Side-chain swaps in a nanobody against a Rhodospirillales carrier domain

The target, a carrier domain-containing protein from Rhodospirillales, has the sequence: MSVPPAPRDLIATALECDPDSLSDESGLGSHPQWDSMGHMAVMLALEAHYGVAISDATIRAYASFPSIRELYASLAPPGPVADGG

The binder, a nanobody, starts as: QVQLVESGGGSVQAGGSLRLSCAASGSISNIEFMGWYRQAPGKQRELVAAILRRGKTHYADFVKGRFTISRDNAKNTVYLQMNSLKPEDTAVYYCKAVEFVNSPSLTIRHYWGQGTQVTVSS

Folding the sequences together gives this model.
Amino acid sequence: MSVPPAPRDLIATALECDPDSLSDESGLGSHPQWDSMGHMAVMLALEAHYGVAISDATIRAYASFPSIRELYASLAPPGPVADGG
Amino acid sequence: QVQLVESGGGSVQAGGSLRLSCAASGSISNIEFMGWYRQAPGKQRELVAAILRRGKTHYADFVKGRFTISRDNAKNTVYLQMNSLKPEDTAVYYCKAVEFVNSPSLTIRHYWGQGTQVTVSS
């Protein structure tokens, strides 16, 4: 069982984008790689790593970088904290 | 309107193989996600494998290279080739599809199949 990625790295891997291109303004429709297919890749990564069910509610709730950071805070406690963003 | 129909389930001895199929019927144009989930009695439904519109795949850790998901775009059908089956793979397997409609309005439709039983005896 591998250590789950930080929120910035999870999103960047799913979207196949530079992690540094993600900002507090990034989300579905507001980042070049975060289109509908990209968002399903993000949702798939969240389900795979954290068991977040893919549903209408979660697809809408986790459609931005800040909302995913908030999700991570609510999922604690992971192991040692690394600064991932 | 849109229906997902699973087939290919059944009973097999441990070490055997099964190929599941899930055909989408009806008018579907923007399926961004198709995947397989399973649910054993008394357990929560869990993701097994998924494939995205452009072909990117994902597998749950317990799959460990034993299953392969694939998609036939011409038939709107997704397959799960299941090899080296173990008794713990016994479950009802469900197909799921997610369709985005009227983008960018975030009109999202979710479809589930009725499930197909897979039973692996030791």

The site is largely helical. Target Met37, Met40, Ala41 and Leu44 form a hydrophobic patch that continues to Ile54 and Ile59, bordered by polar Glu16, Ser36, Glu47, Asp56 and Arg60. Numbering runs sequentially along each chain, without an antibody scheme. All structures and changes in binding described here come from computation, not from measurement.

The starting design is the current lead, and Phe100→Tyr in CDR3 is predicted to weaken its binding greatly. Phe100 rests against target Ser36 and Met40, whereas the variant cannot be placed reliably. The added hydroxyl may be hard to accommodate in this setting.

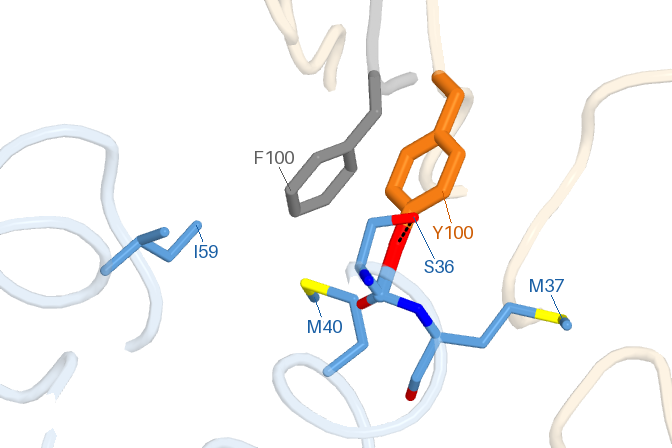
Phe100→Tyr beside target Ser36 and Met40, with the old side chain gray, the new one orange and target residues blue. Dashes in these pictures mark polar contacts in a single prediction; the text follows the consensus of the predictions, so the two can differ.

With Met34→Thr in CDR1, the modelled interface deteriorates. Neither residue makes steady contact with the target, so the effect is presumably indirect. Binder Val98 loses target Met40, although binder His110 gains a hydrogen bond to target Asp56.

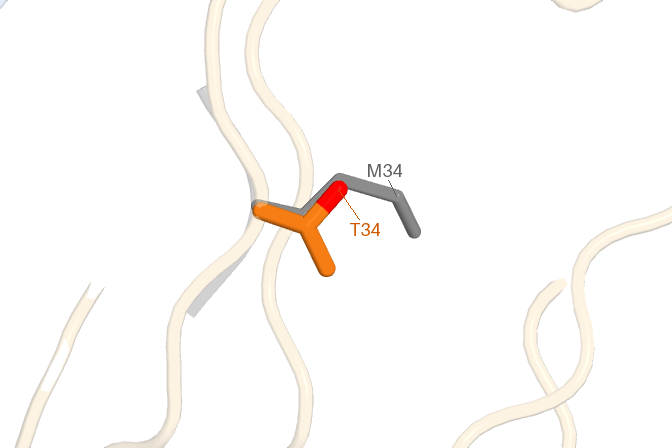
Met34→Thr, with no target residue near enough to draw.

Phe33→Arg + Leu52→Ala + Thr107→Ile is predicted to be very harmful. Binder Phe33 and Leu52 both cover target Met40 and Leu44, while Thr107 only grazes target Arg60. No dependable binding mode remains, plausibly because a charge and a cavity both suit the hydrophobic patch poorly.

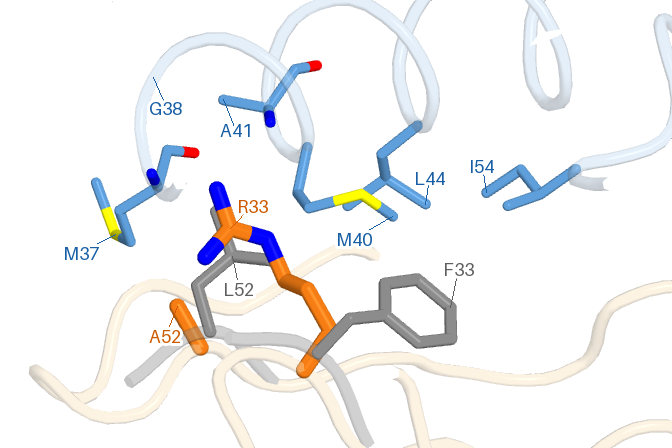
Phe33→Arg and Leu52→Ala, overlaid on the lead's pose, near target Met40 and Leu44.

The CDR2 variant Arg54→Ile is expected to be a weaker binder. Arg54 lies against target Met37, and without it the nanobody's placement is uncertain. A short, branched isoleucine may lack the reach of arginine's flexible stem.

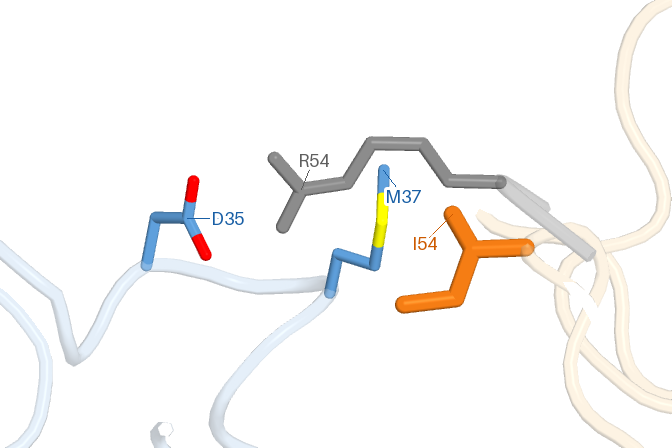
Arg54→Ile near target Asp35 and Met37.

Leu52→Glu + Val98→Ile + Phe100→Leu is predicted to weaken binding. All three original residues touch target Met40, and the variant finds no convincing fit. A carboxylate against that nonpolar surface is a likely cost, but the swaps cannot be judged separately.

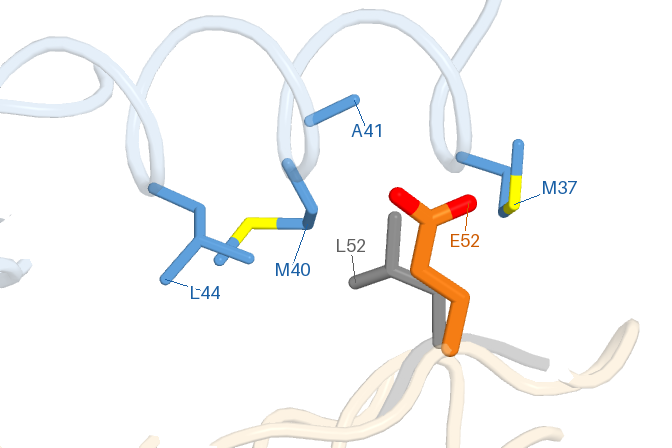
Leu52→Glu, overlaid on the lead's pose, near target Met40, Ala41 and Leu44.

The modelled interface deteriorates sharply with Glu32→Pro + Leu52→Asn + Lys56→Arg. In the current lead, Glu32 hydrogen-bonds to target Ser36, Leu52 covers the patch, and Lys56 forms a salt bridge with target Glu16. The variant's position is unresolved. Arginine keeps the charge, so suspicion falls more on polar asparagine or on proline's backbone constraint.

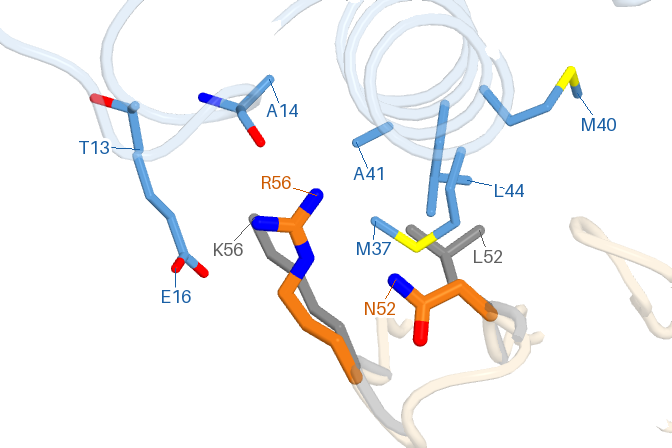
Lys56→Arg and Leu52→Asn, overlaid on the lead's pose, near target Glu16, Met40 and Leu44.

His110→Ser in CDR3 is predicted to strengthen binding greatly. Histidine leans on target Ser55 and Asp56 and hydrogen-bonds to the latter's backbone. Serine instead bonds to Asp56 through both its backbone and its side chain, and binder Val98 gains contact with target Ile59. A small hydroxyl suits an aspartate and may let the loop settle closer. This variant becomes the current lead.

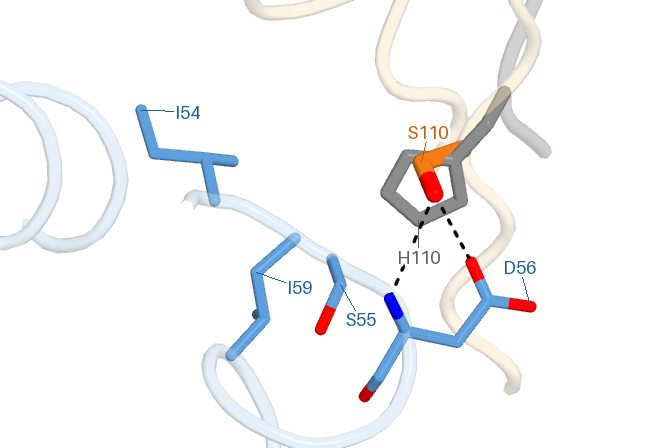
His110→Ser beside target Ser55, Asp56 and Ile59.

With His58→Ile + Phe100→Tyr + Ser105→Thr, the modelled interface improves. Ile58 keeps histidine's contact with target Leu44 and adds Ala41. Tyr100 retains phenylalanine's packing and hydrogen-bonds to the backbone of target Ser36, while binder Glu32 shifts from target Ser36 and Met37 to Met40. The Thr105 backbone bonds to target Arg60, where serine had no steady partner. No single swap can take the credit, and since Tyr100 fared badly alone, its effect seems to depend on context. All three join Ser110 in the current lead.

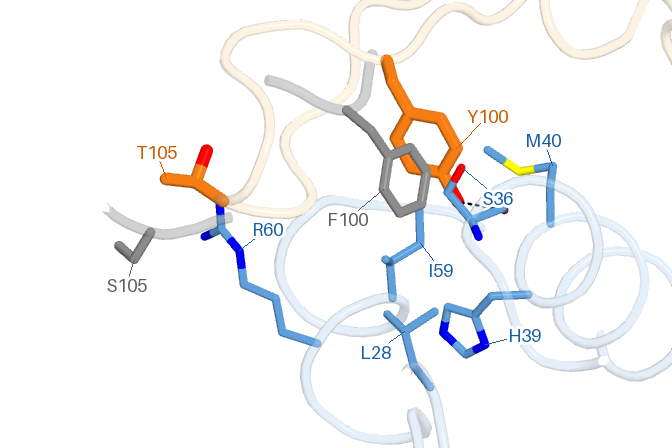
Phe100→Tyr and Ser105→Thr near target Ser36, Met40 and Arg60.

Ile108→Trp in CDR3 is predicted to be harmful. Isoleucine fits against target Ile54, Ser55 and Ile59; tryptophan keeps Ile59 but trades the others for Leu28, Met40 and Arg60. Binder Lys56, Asp61 and Tyr100 lose hydrogen bonds, which suggests that the bulky ring displaces the nanobody despite some new contacts elsewhere.

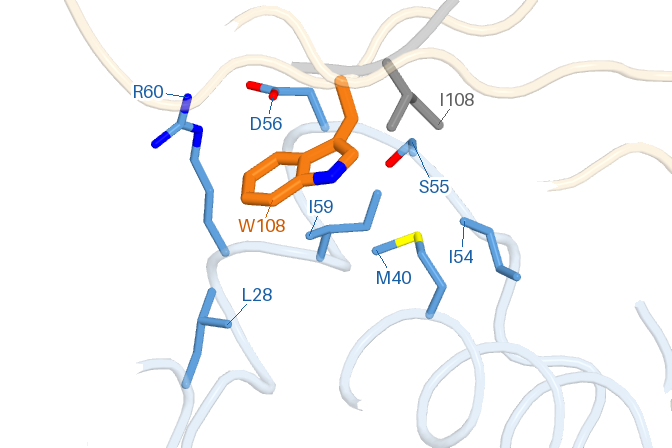
Ile108→Trp among target Leu28, Met40, Ile54, Ile59 and Arg60.

Ile58→Val in CDR2 is predicted to be harmless, with no clear gain. Valine gives up target Ala41 but holds Leu44, apparently enough nonpolar contact here. The current lead keeps Ile58.

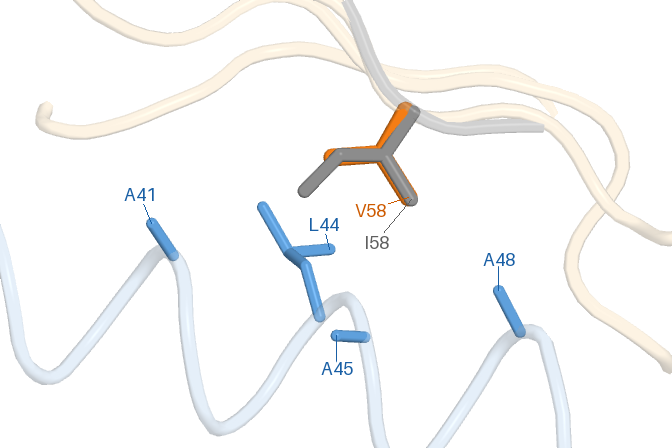
Ile58→Val beside target Ala41 and Leu44.

Ala50→Gly + Leu52→Val + Ile108→Arg is expected to be a much weaker binder. Ala50 and Leu52 both meet target Leu44, and Ile108 sits by target Ile54 and Ile59. The variant has no trustworthy placement, perhaps because it thins the packing at one spot and brings charge to the other.

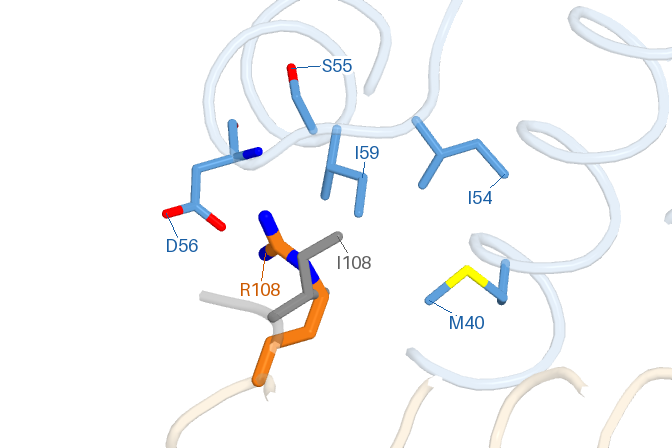
Ile108→Arg, overlaid on the lead's pose, near target Ile54, Asp56 and Ile59.

Ile58→Met + Tyr59→Arg + Leu106→Thr is predicted to weaken binding. Methionine extends to target Ala14 and Ala45, and binder position 59 still only brushes target Ala48. Thr106 lacks leucine's contact with target Leu28, and binder Thr105 and Thr107 lose their hydrogen bonds to target Arg60. A looser CDR3 may outweigh the added packing.

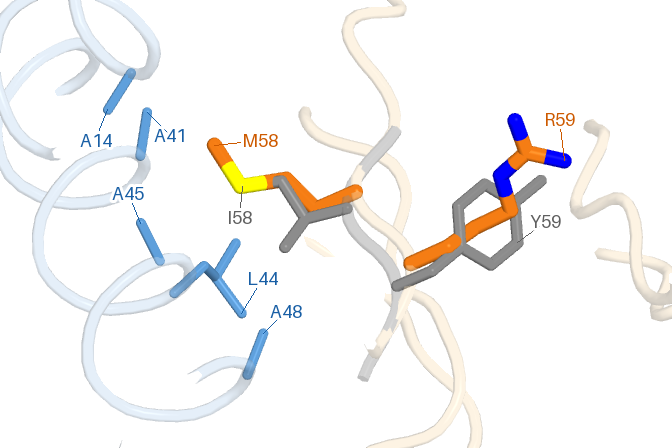
Ile58→Met and Tyr59→Arg near target Ala14, Leu44, Ala45 and Ala48.

Ile58→Phe leaves predicted binding about the same. The ring keeps target Ala41 and Leu44 and adds Ala45, while binder Arg53 loses target Met37. The position seems tolerant of nonpolar side chains of different sizes, and Ile58 stays.

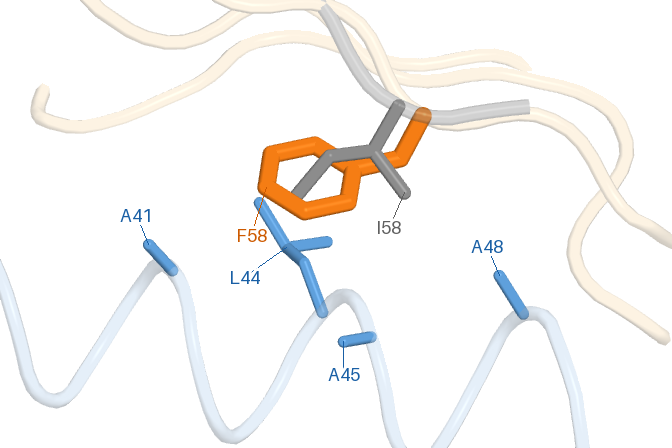
Ile58→Phe beside target Ala41, Leu44 and Ala45.

With Lys56→Tyr + Tyr59→Leu + Thr105→Val, the modelled interface deteriorates. Tyr56 touches target Ala41 but forfeits lysine's salt bridge to target Glu16 and its hydrogen bond to the backbone of target Thr13. Val105 rests on target Arg60 without the former backbone bond, and Leu59 has no steady partner. The new packing probably fails to repay the lost polar links.

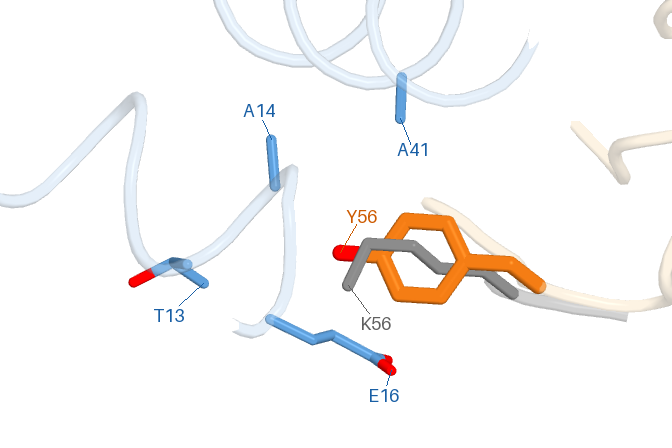
Lys56→Tyr near target Thr13, Glu16 and Ala41.

Glu32→Lys + Leu52→Ile + Ile108→Leu is predicted to be very harmful. Binder positions 32 and 52 both move from target Met40 to Met37, and Leu108 loses target Ile54. Two of these swaps merely exchange isomers, so side-chain shape may matter, although the charge reversal could also be responsible.

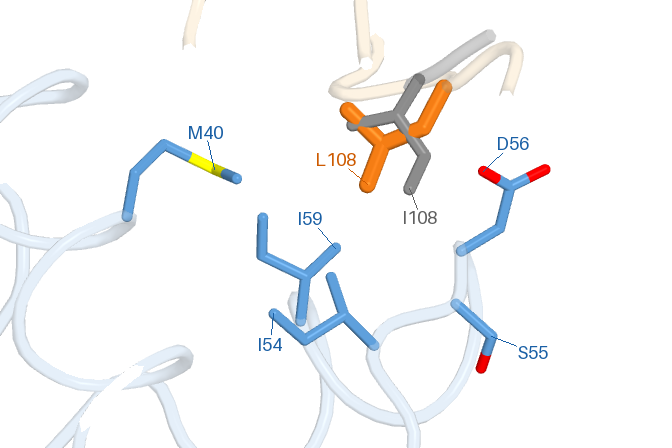
Ile108→Leu near target Ile54, Ser55 and Ile59.

The Tyr100→Lys variant is expected to be a weaker binder. Lysine hydrogen-bonds to target Ser36 but lacks the ring's packing on Ser36 and Met40. Binder Leu106 shifts toward those residues, and binder positions 105 to 107 lose contacts with target Arg60, as though the loop rearranges to fill the gap.

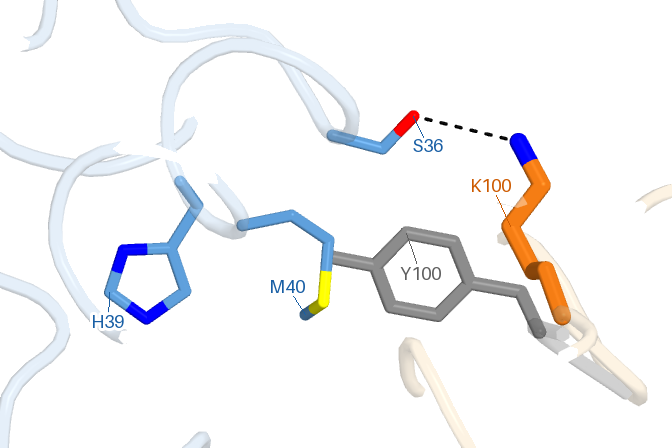
Tyr100→Lys beside target Ser36, His39 and Met40.

Phe33→His + Ala50→Leu + Ile108→Gly is predicted to weaken binding greatly. The original residues together cover target Met40, Leu44, Ile54 and Ile59, and the variant yields no reliable complex. Histidine's polarity, leucine's bulk and glycine's missing side chain could each contribute.

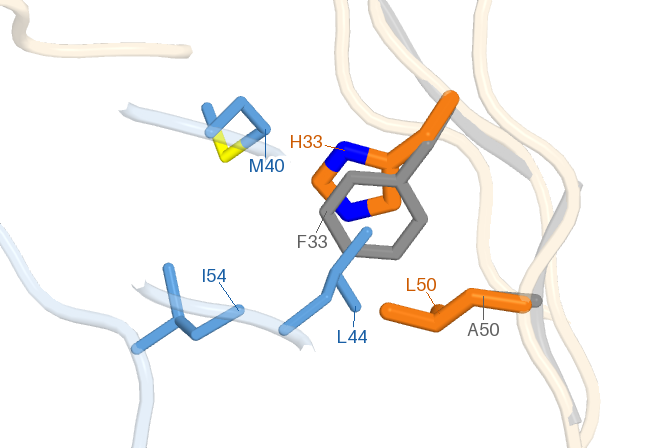
Phe33→His and Ala50→Leu, overlaid on the lead's pose, near target Met40, Leu44 and Ile54.

The modelled interface deteriorates with Tyr100→Gln. Glutamine scarcely reaches target Ser36, losing both tyrosine's bond to that backbone and its contact with target Met40. A polar tip evidently does not substitute for the ring.

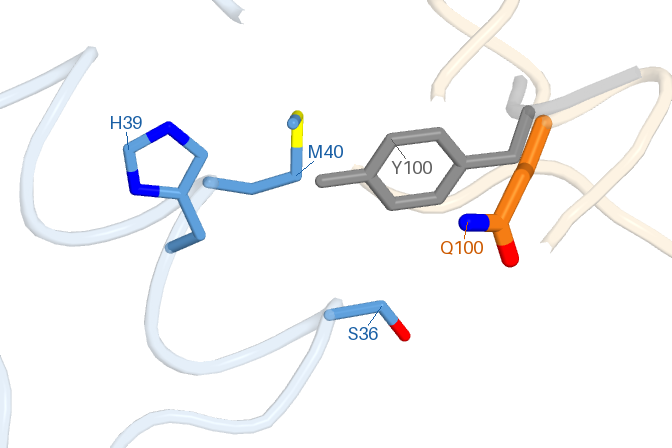
Tyr100→Gln beside target Ser36, His39 and Met40.

The best design overall carries His58→Ile + Phe100→Tyr + Ser105→Thr + His110→Ser. Its interface is modelled with confidence, and it is expected to be a much stronger binder than the starting nanobody.

Its sequence is: QVQLVESGGGSVQAGGSLRLSCAASGSISNIEFMGWYRQAPGKQRELVAAILRRGKTIYADFVKGRFTISRDNAKNTVYLQMNSLKPEDTAVYYCKAVEYVNSPTLTIRSYWGQGTQVTVSS

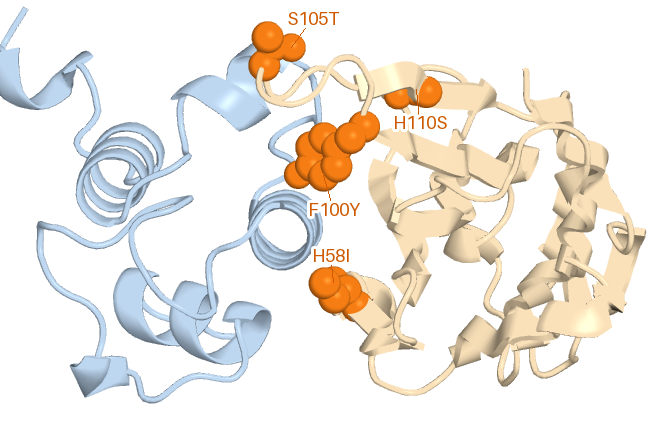
The final complex, with the target pale blue, the binder pale orange and the swapped side chains as orange spheres.

The predictions favor a binder that covers target Met40, Leu44, Ile54 and Ile59 with closely fitted nonpolar side chains, here Phe33, Ala50, Leu52 and Ile108. Binder position 58 accepts isoleucine, valine or phenylalanine. Position 100 does best with an aromatic ring, with tyrosine succeeding only alongside the other retained swaps.

Around this core, the predictions favor a small hydrogen-bonding serine at binder position 110, the only swap predicted to help on its own. They also favor keeping Arg54 against target Met37, Lys56 paired with target Glu16, Thr105, Leu106 and Thr107 engaged with target Arg60, and the noncontacting Met34 in place. They argue against extra bulk at 108, flexible polar residues at 100 and, on the evidence of combined swaps, charging, shrinking or reshaping the nonpolar core.